# Editing a minibinder against a PF0610-like zinc beta-ribbon protein

The target is a PF0610-like rubredoxin-like zinc beta-ribbon domain-containing protein from Candidatus Lokiarchaeota archaeon.

Target sequence: MNEFNKWKTRRERLLEILEIDGKIDDLKIIMREMEYPSKKSLILDIAHIAKSLVYKGKKIFVVPSSCGLCEYIFKQKGFKLKIPSKCPKCKGERILWPSIKIGE

Starting binder: MPELTDEQLEAIMKAARTDPRQVRQYLPPSFAKGGPEVTGRYNGNTVRFRQDKDGNYSDPEIELQ

Predicted complex (target, then binder):
Amino acid sequence: MNEFNKWKTRRERLLEILEIDGKIDDLKIIMREMEYPSKKSLILDIAHIAKSLVYKGKKIFVVPSSCGLCEYIFKQKGFKLKIPSKCPKCKGERILWPSIKIGE
Amino acid sequence: MPELTDEQLEAIMKAARTDPRQVRQYLPPSFAKGGPEVTGRYNGNTVRFRQDKDGNYSDPEIELQ
Repeated sequence: MNEFNKWKTRRERLLEILEIDGKIDDLKIIMREMEYPSKKSLILDIAHIAKSLVYKGKKIFVVPSSCGLCEYIFKQKGFKLKIPSKCPKCKGERILWPSIKIGE
Repeated sequence: MPELTDEQLEAIMKAARTDPRQVRQYLPPSFAKGGPEVTGRYNGNTVRFRQDKDGNYSDPEIELQ
């Protein structure tokens, strides 16, 4: 059955990108281009997408964030995607954001 | 399933980014016999390591729940 409403929410567009590409390597670009108002709103949408993927037998996997200056690796814990702003080791603010992948 | 500590995961991630051929050495013994994909636990989540086209394990991938 075709969709009768062609309008898609930002969350629905993000899910579509993830399903088509299988991954998102640069979440900072995604946040900017899709005009997410905050990291929190992006993180919440990813959490909702992860839940919806369960019905398709799919999961989101995370490659953790790291510091672009000293290569410190941020710990990814639990169900919250971590997108930090500052490195605890060198205090630098050049952060390589996490990447996400869809998998089974 | 095998459980990873924070220290083990950090060591694996640094190895993966420096020389992926070394990642297998940092995996707990229960992982070391794995095939194309091996899985374990980290802080309540599933973590997986997949072999690339060269047979090396890459960055850990942590399941988001």

All structures and binding effects described here are computed, and none has been measured.

## Trial 1: Q65N

The binder's last residue, Gln65, only grazes the target's Phe79. Shortened to asparagine, it gives a design that is predicted to bind better and becomes the working design. Asn65 makes a backbone-to-backbone hydrogen bond with target Gly78, which may secure the chain end, although contacts elsewhere also shift.

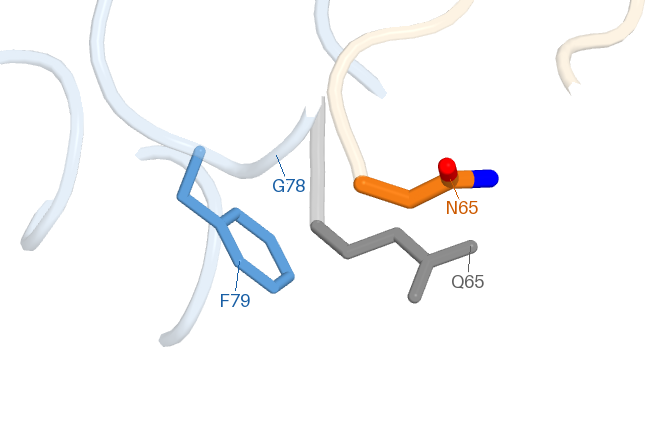
Q65N beside target Gly78 and Phe79, with the old side chain gray, the new one orange and target residues blue. Throughout, dashed lines are the polar contacts of just the one model drawn; the text follows the consensus of the predictions, so the two can differ.

## Trial 2: M13L, N43D and N65Q

Met13, in the binder's first helix, rests against target Pro64 and Ile73. The loop residue Asn43 hydrogen-bonds to target Lys77, and Asn65 to Gly78. The variant is predicted to bind worse and is dropped. Leu13 keeps both partners, and Asp43 touches Lys77 and bonds to the Gly78 backbone, but Gln65 loses its bond. Undoing the previous edit probably contributes.

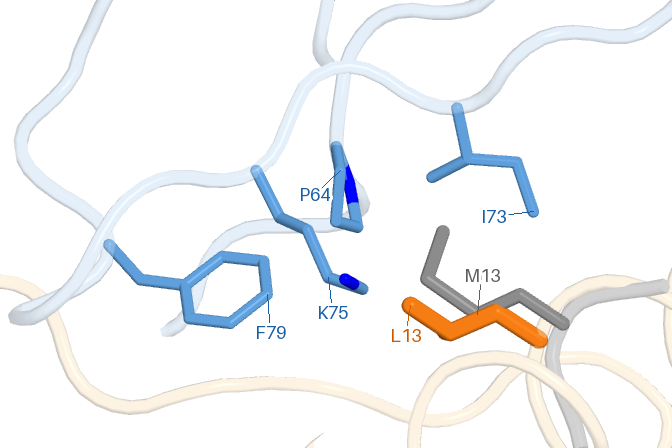
M13L near target Pro64, Ile73, Lys75 and Phe79, with the old binder laid onto the new pose.

## Trial 3: L9T, P60A and E61M

Binder Leu9 brushes target Ile73, and binder Pro60 brushes target residues 62 to 64. Glu61, in the binder's third strand, lies against target Phe61 and forms a salt bridge with Lys101. Predicted binding is worse, so the working design stands. Thr9 has no lasting contact and Ala60 hardly any. Met61 spreads over target Phe61, Val62, Val63 and Lys101 but cannot pair charges. That may be the cost, although binder Asp59 takes over the bridge to Lys101.

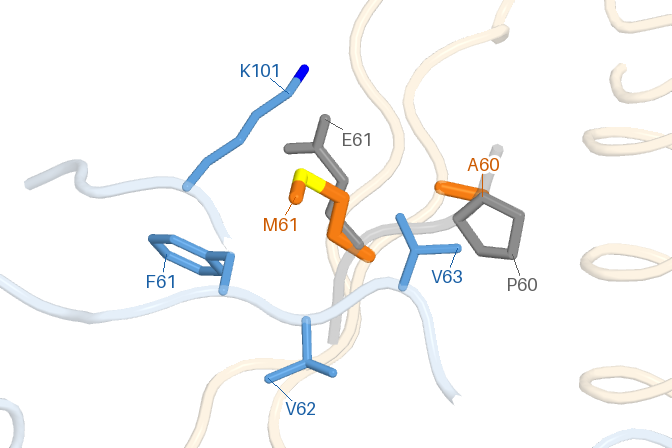
E61M and P60A with target Phe61, Val62, Val63 and Lys101.

## Trial 4: D6A, R50A and L64Y

Binder Asp6 forms a salt bridge with target Lys75, while Arg50 sits near the similarly charged target Lys101. Leu64, just past the binder's third strand, bonds backbone to backbone with target Ile60 and nestles among Ile60, Val62, Gln76 and Phe79. This combination is predicted to bind far worse and is rejected. No reliable complex emerges, so new contacts cannot be read. Tyrosine may be too bulky and polar for that largely hydrophobic site, and losing the Asp6 charge could also matter.

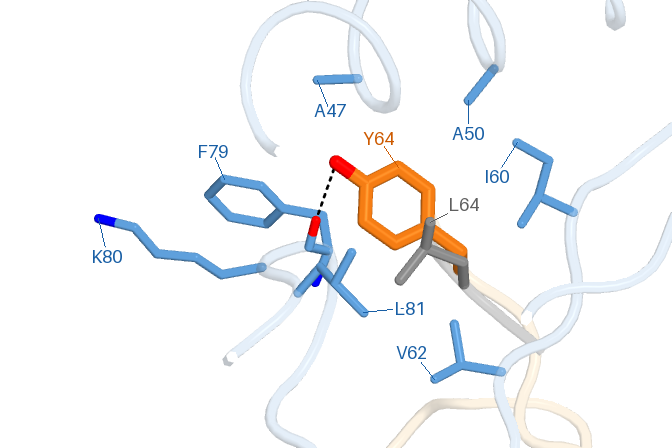
L64Y among target Ala47, Ala50, Ile60, Val62, Phe79, Lys80 and Leu81.

## Trial 5: K14R, N45K and F49I

In the binder's first helix, Lys14 touches target Glu71. In its second strand, Asn45 skims target Gln76 and Lys77, and Phe49 has no regular partner. With all three edits, the binder is predicted to bind better, and it becomes the working design.

Lys45 lies along target Lys77 and hydrogen-bonds to the Gly78 backbone, while Arg14 and Ile49 make no consistent contact. Binder Asp6 switches its salt bridge to Lys77, Glu10 gains one with Lys75, and Asn65 loses its bond to Gly78. A better hold on this lysine-rich target loop is a plausible reason, though no single edit can be credited.

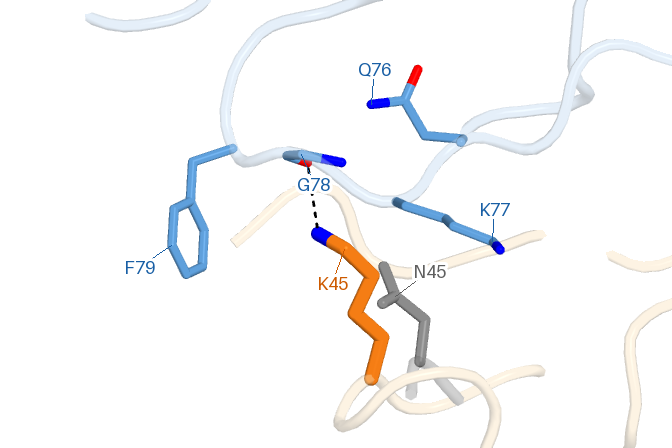
N45K beside target Gln76, Lys77, Gly78 and Phe79.

## Trial 6: D19R

This edit reverses the charge of Asp19, a binder loop residue with no persistent target contact. The variant is predicted to bind about as well and is not kept. Arg19 finds no partner either, which probably explains why its charge matters so little.

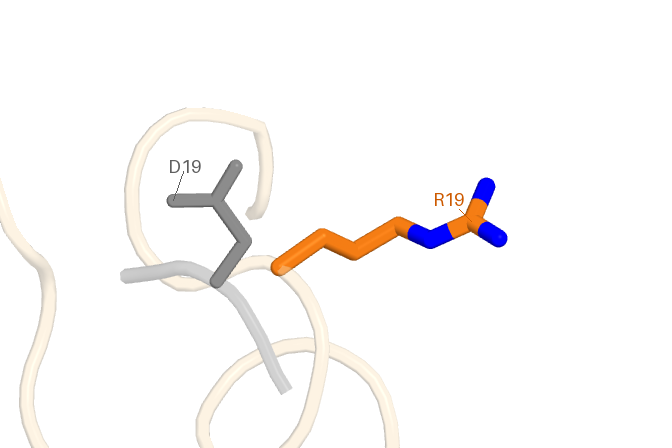
D19R, with no target residue close enough to be drawn.

## Trial 7: K45R, P60K and L64F

Binder Lys45 holds target Lys77 and Gly78, and Pro60 lightly meets target residues 62 to 64. Leu64 fits among target Ile60, Val62, Phe79, Lys80 and Leu81. The prediction is far worse binding, with no trustworthy placement of the binder, and the edits are discarded. An aromatic ring at binder position 64 is again a suspect, though either other edit could contribute.

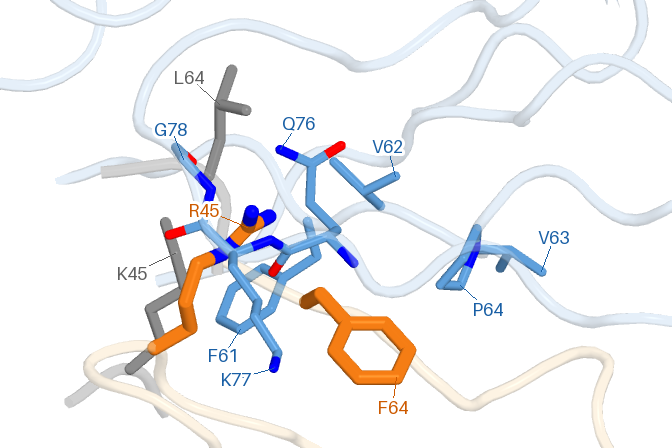
L64F and K45R with target residues 61 to 64 and 76 to 78, the variant laid onto the earlier design's pose.

## Trial 8: E10N, K45M and L64F

Binder Glu10 pairs with target Lys75, Lys45 bonds to Gly78, and Leu64 occupies the site around target Ile60 and Val62. This variant is predicted to bind far worse and is set aside.

Phe64 keeps leucine's contacts and also reaches target Ala47 and Ala50, so touching more residues is no guarantee of improvement. Asn10 loses the salt bridge, Met45 loses the hydrogen bond while resting against target Gln76, Gly78 and Phe79, and binder Asp6 releases Lys77. The polar losses, crowding by the ring, or both may be responsible.

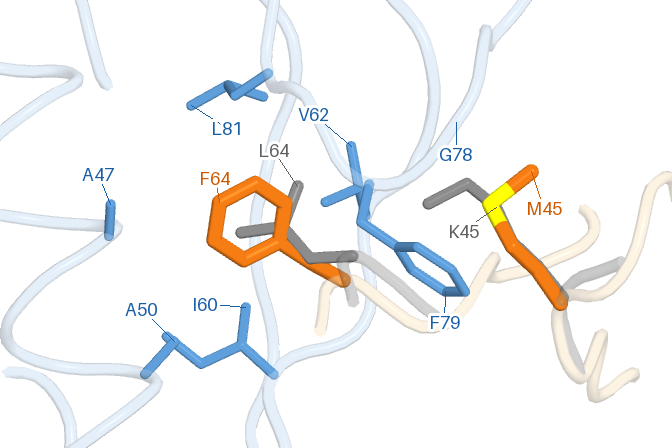
L64F and K45M with target Ala47, Ala50, Ile60, Val62, Gly78, Phe79 and Leu81.

## Trial 9: R17N, R48K and I62V

Binder Arg17 hydrogen-bonds to target Ser66, and Arg48 leans on target Phe61 and bonds to the Ile102 backbone. Ile62, in the binder's third strand, pairs its backbone with target Val62 and touches Pro64. Together the edits are predicted to bind far worse, and none is retained. The binder's position is too uncertain to assign contacts. All three side chains shrink, which may loosen the fit in several places at once.

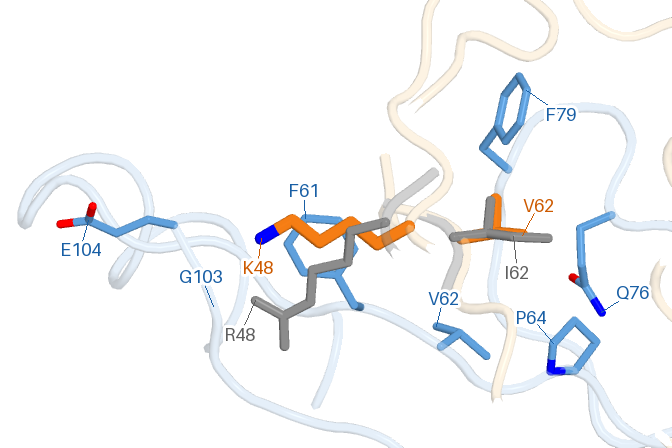
I62V and R48K near target Phe61, Val62, Pro64, Gln76, Phe79, Gly103 and Glu104.

## Trial 10: R17E, I62V and L64R

These edits change binder Arg17, the partner of target Ser66, along with Ile62 and Leu64, which bond to the target strand at Val62 and Ile60. Far worse binding is predicted, without a dependable complex, so the working design remains. Arginine at position 64 would put a charge among hydrophobic side chains, a likely penalty, though the edit is not isolated.

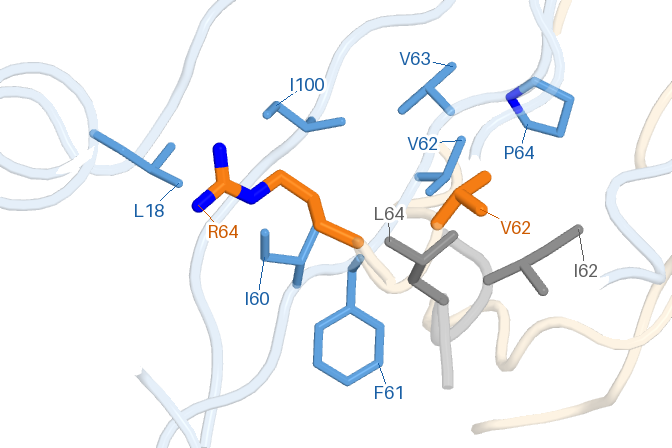
L64R and I62V near target Leu18, residues 60 to 64 and Ile100, the variant laid onto the earlier design's pose.

## Trial 11: R17Q

Binder Arg17, with its hydrogen bond to target Ser66, is now edited alone. Predicted binding is essentially unchanged, and arginine stays. Gln17 merely skirts target Ser66 and Ile73, so the bond appears dispensable. Its loss is therefore unlikely to explain the previous two trials.

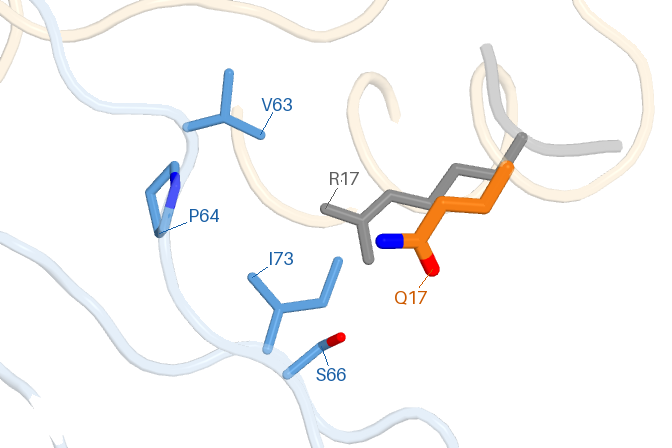
R17Q beside target Val63, Pro64, Ser66 and Ile73.

## Trial 12: N43W, I62V and E63W

Binder Asn43 touches target Lys77 and bonds to its backbone, while Ile62 meets target Val62 and Pro64. Glu63 lies across target Lys59 and Phe61, forming a salt bridge with the lysine. The edited binder is predicted to bind far worse and is not adopted.

Both tryptophans keep the packing but give up the polar interactions, which may account for the drop. Binder Val62 retains its contacts and adds target Gln76. Every variant carrying I62V has fared far worse, yet these contacts do not show why.

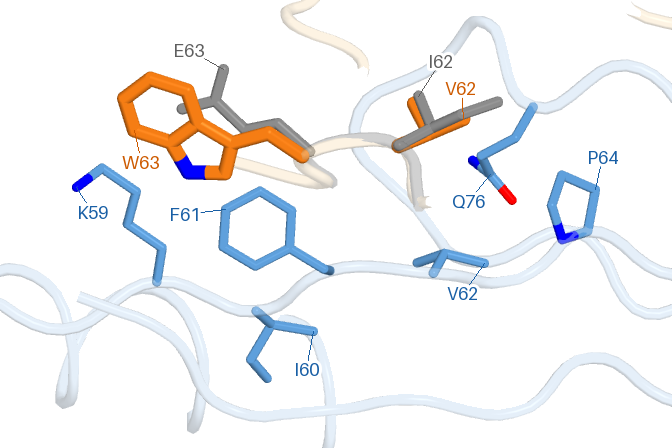
I62V and E63W with target Lys59, Ile60, Phe61, Val62, Pro64 and Gln76.

## Trial 13: M13H, N43T and R50H

Binder Met13 covers target Pro64 and Ile73, Asn43 bonds to Lys77, and Arg50 lies near the positive Lys101. This set is predicted to bind better and becomes the working design. His13 keeps methionine's partners, Thr43 touches Lys77 without the hydrogen bond, and His50 makes no sustained contact.

Because histidine is mostly uncharged, relief of repulsion from Lys101 may help, enough perhaps to outweigh the loss of binder Glu10's bridge to Lys75. This is tentative: three edits come together, and R50A also removed that charge in a variant that fared far worse.

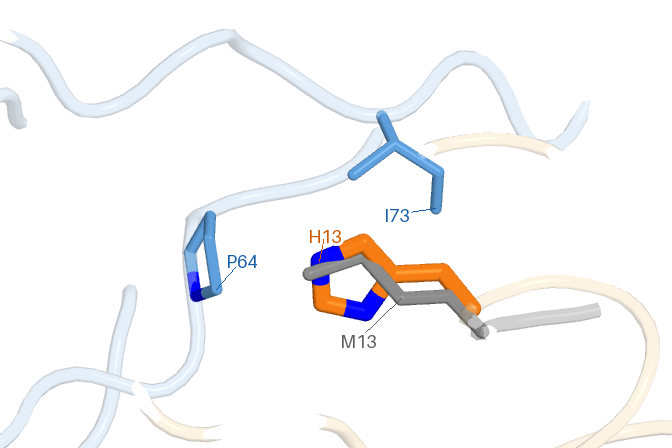
M13H against target Pro64 and Ile73.

## Trial 14: T18S

Thr18, in the binder's first helix, has no stable contact with the target. Serine makes no appreciable difference to predicted binding and is not carried forward. It also stays clear of the target, so the missing methyl group probably had no role at the interface.

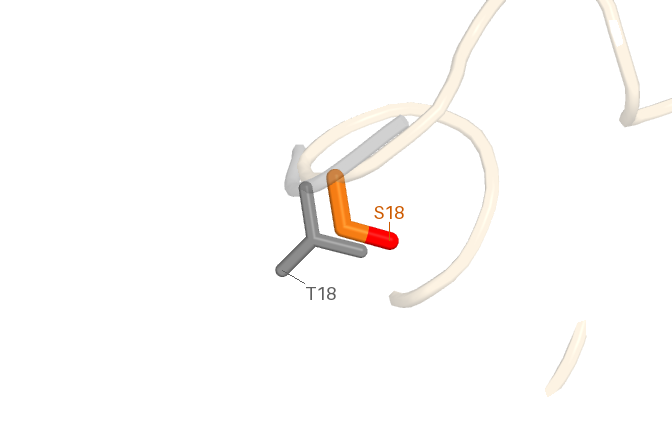
T18S, with no target residue near enough to appear.

## Trial 15: G34Q

This edit adds a side chain at Gly34, a binder loop position with no regular target partner. The variant is predicted to bind much as before, and glycine is kept. Gln34 gains no contact, presumably because it lies too far from the target.

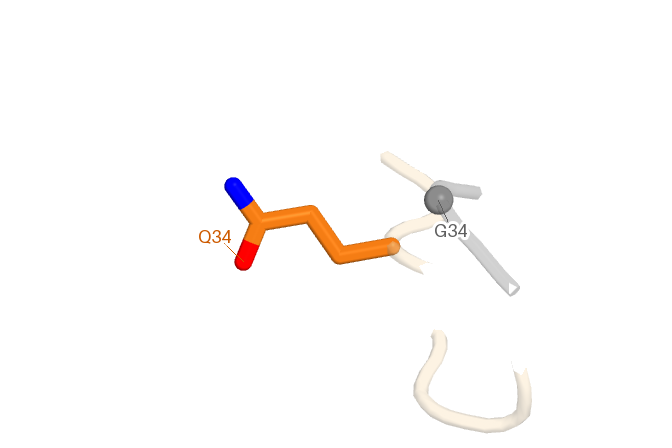
G34Q, shown without target residues because none is nearby.

## Trial 16: T43R

Binder Thr43 rests against target Lys77. With arginine there, the design is predicted to bind worse, so threonine remains. Arg43 still touches Lys77 but brings a positive charge close to it, and binder Asp6 and Tyr42 both lose hold of that lysine. Repulsion and bulk probably disturb the cluster. Aspartate and tryptophan here also appeared in poorer variants, consistent with a preference for a small, neutral residue.

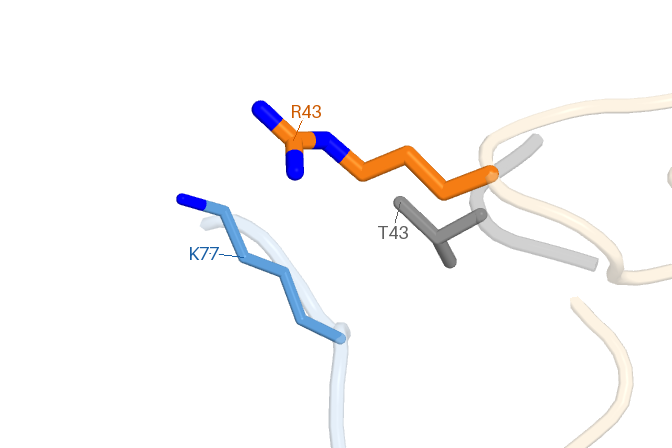
T43R next to target Lys77.

## Trial 17: R17L, K45V and L64F

Binder Arg17 bonds to target Ser66, Lys45 engages Lys77 and Gly78, and Leu64 sits among target Ile60, Val62, Phe79 and Lys80. The result is predicted to bind far worse, yields no credible binding arrangement, and is rejected. Valine cannot make lysine's side-chain hydrogen bond, and phenylalanine may fit poorly. Since L64F is always accompanied by an edit at position 45, their effects cannot be separated.

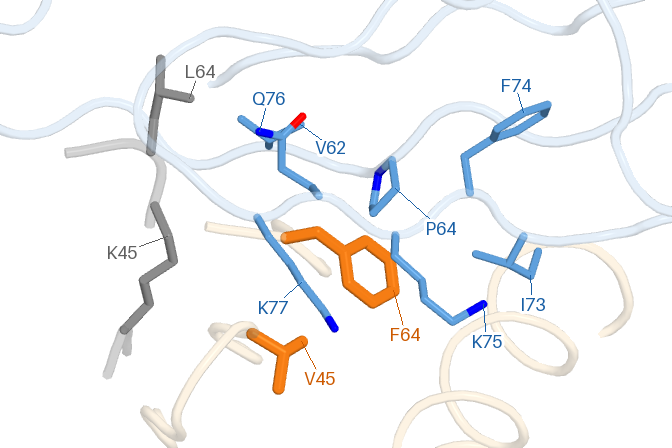
L64F and K45V near target Val62, Pro64 and residues 73 to 77, the variant laid onto the earlier design's pose.

## The final design

The best design comes from trial 13 and carries M13H, K14R, N43T, N45K, F49I, R50H and Q65N. It is predicted to bind far better than the starting binder, and its interface is modelled with confidence.

Final binder: MPELTDEQLEAIHRAARTDPRQVRQYLPPSFAKGGPEVTGRYTGKTVRIHQDKDGNYSDPEIELN

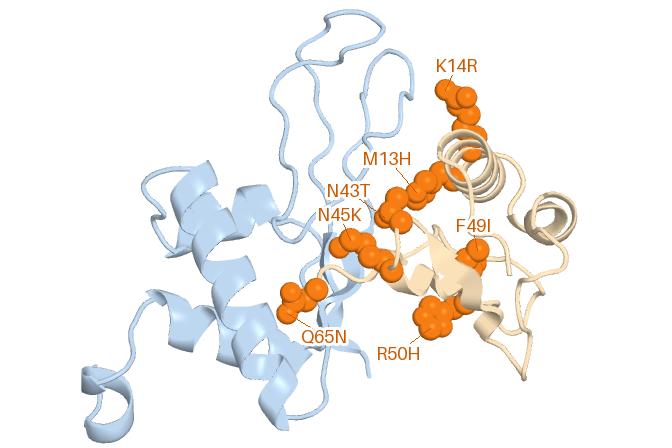
The whole final complex, with the target pale blue, the binder pale orange and side chains that differ from the start as orange spheres.

## What this target wants from a binder

The predictions favor a binder whose backbone pairs with the target strand at Ile60 and Val62, using medium-sized aliphatic side chains: isoleucine at binder position 62 and leucine at 64. Every far worse variant changes at least one of these, though always alongside other edits. Valine at 62 and aromatic or charged residues at 64 are best avoided.

Around this core, the predictions favor acidic residues facing the target's lysines: binder Glu61 with Lys101, Glu63 with Lys59, and Asp6 with Lys77. Variants that trade these for hydrophobic side chains fare worse, again in combination. Binder Thr46 and Arg48 help cover target Phe61, and His13 covers Pro64 and Ile73.

At the target loop bearing Lys77, the favored arrangement has a small, neutral residue at binder position 43 and a lysine at 45 that reaches the Gly78 backbone. Positive charge is disfavored at 43, and possibly at 50, but is accommodated at 45, so its exact placement seems to matter. Asparagine is preferred to glutamine at 65, while the single edits tried at binder positions 17, 18, 19 and 34 leave predicted binding about the same.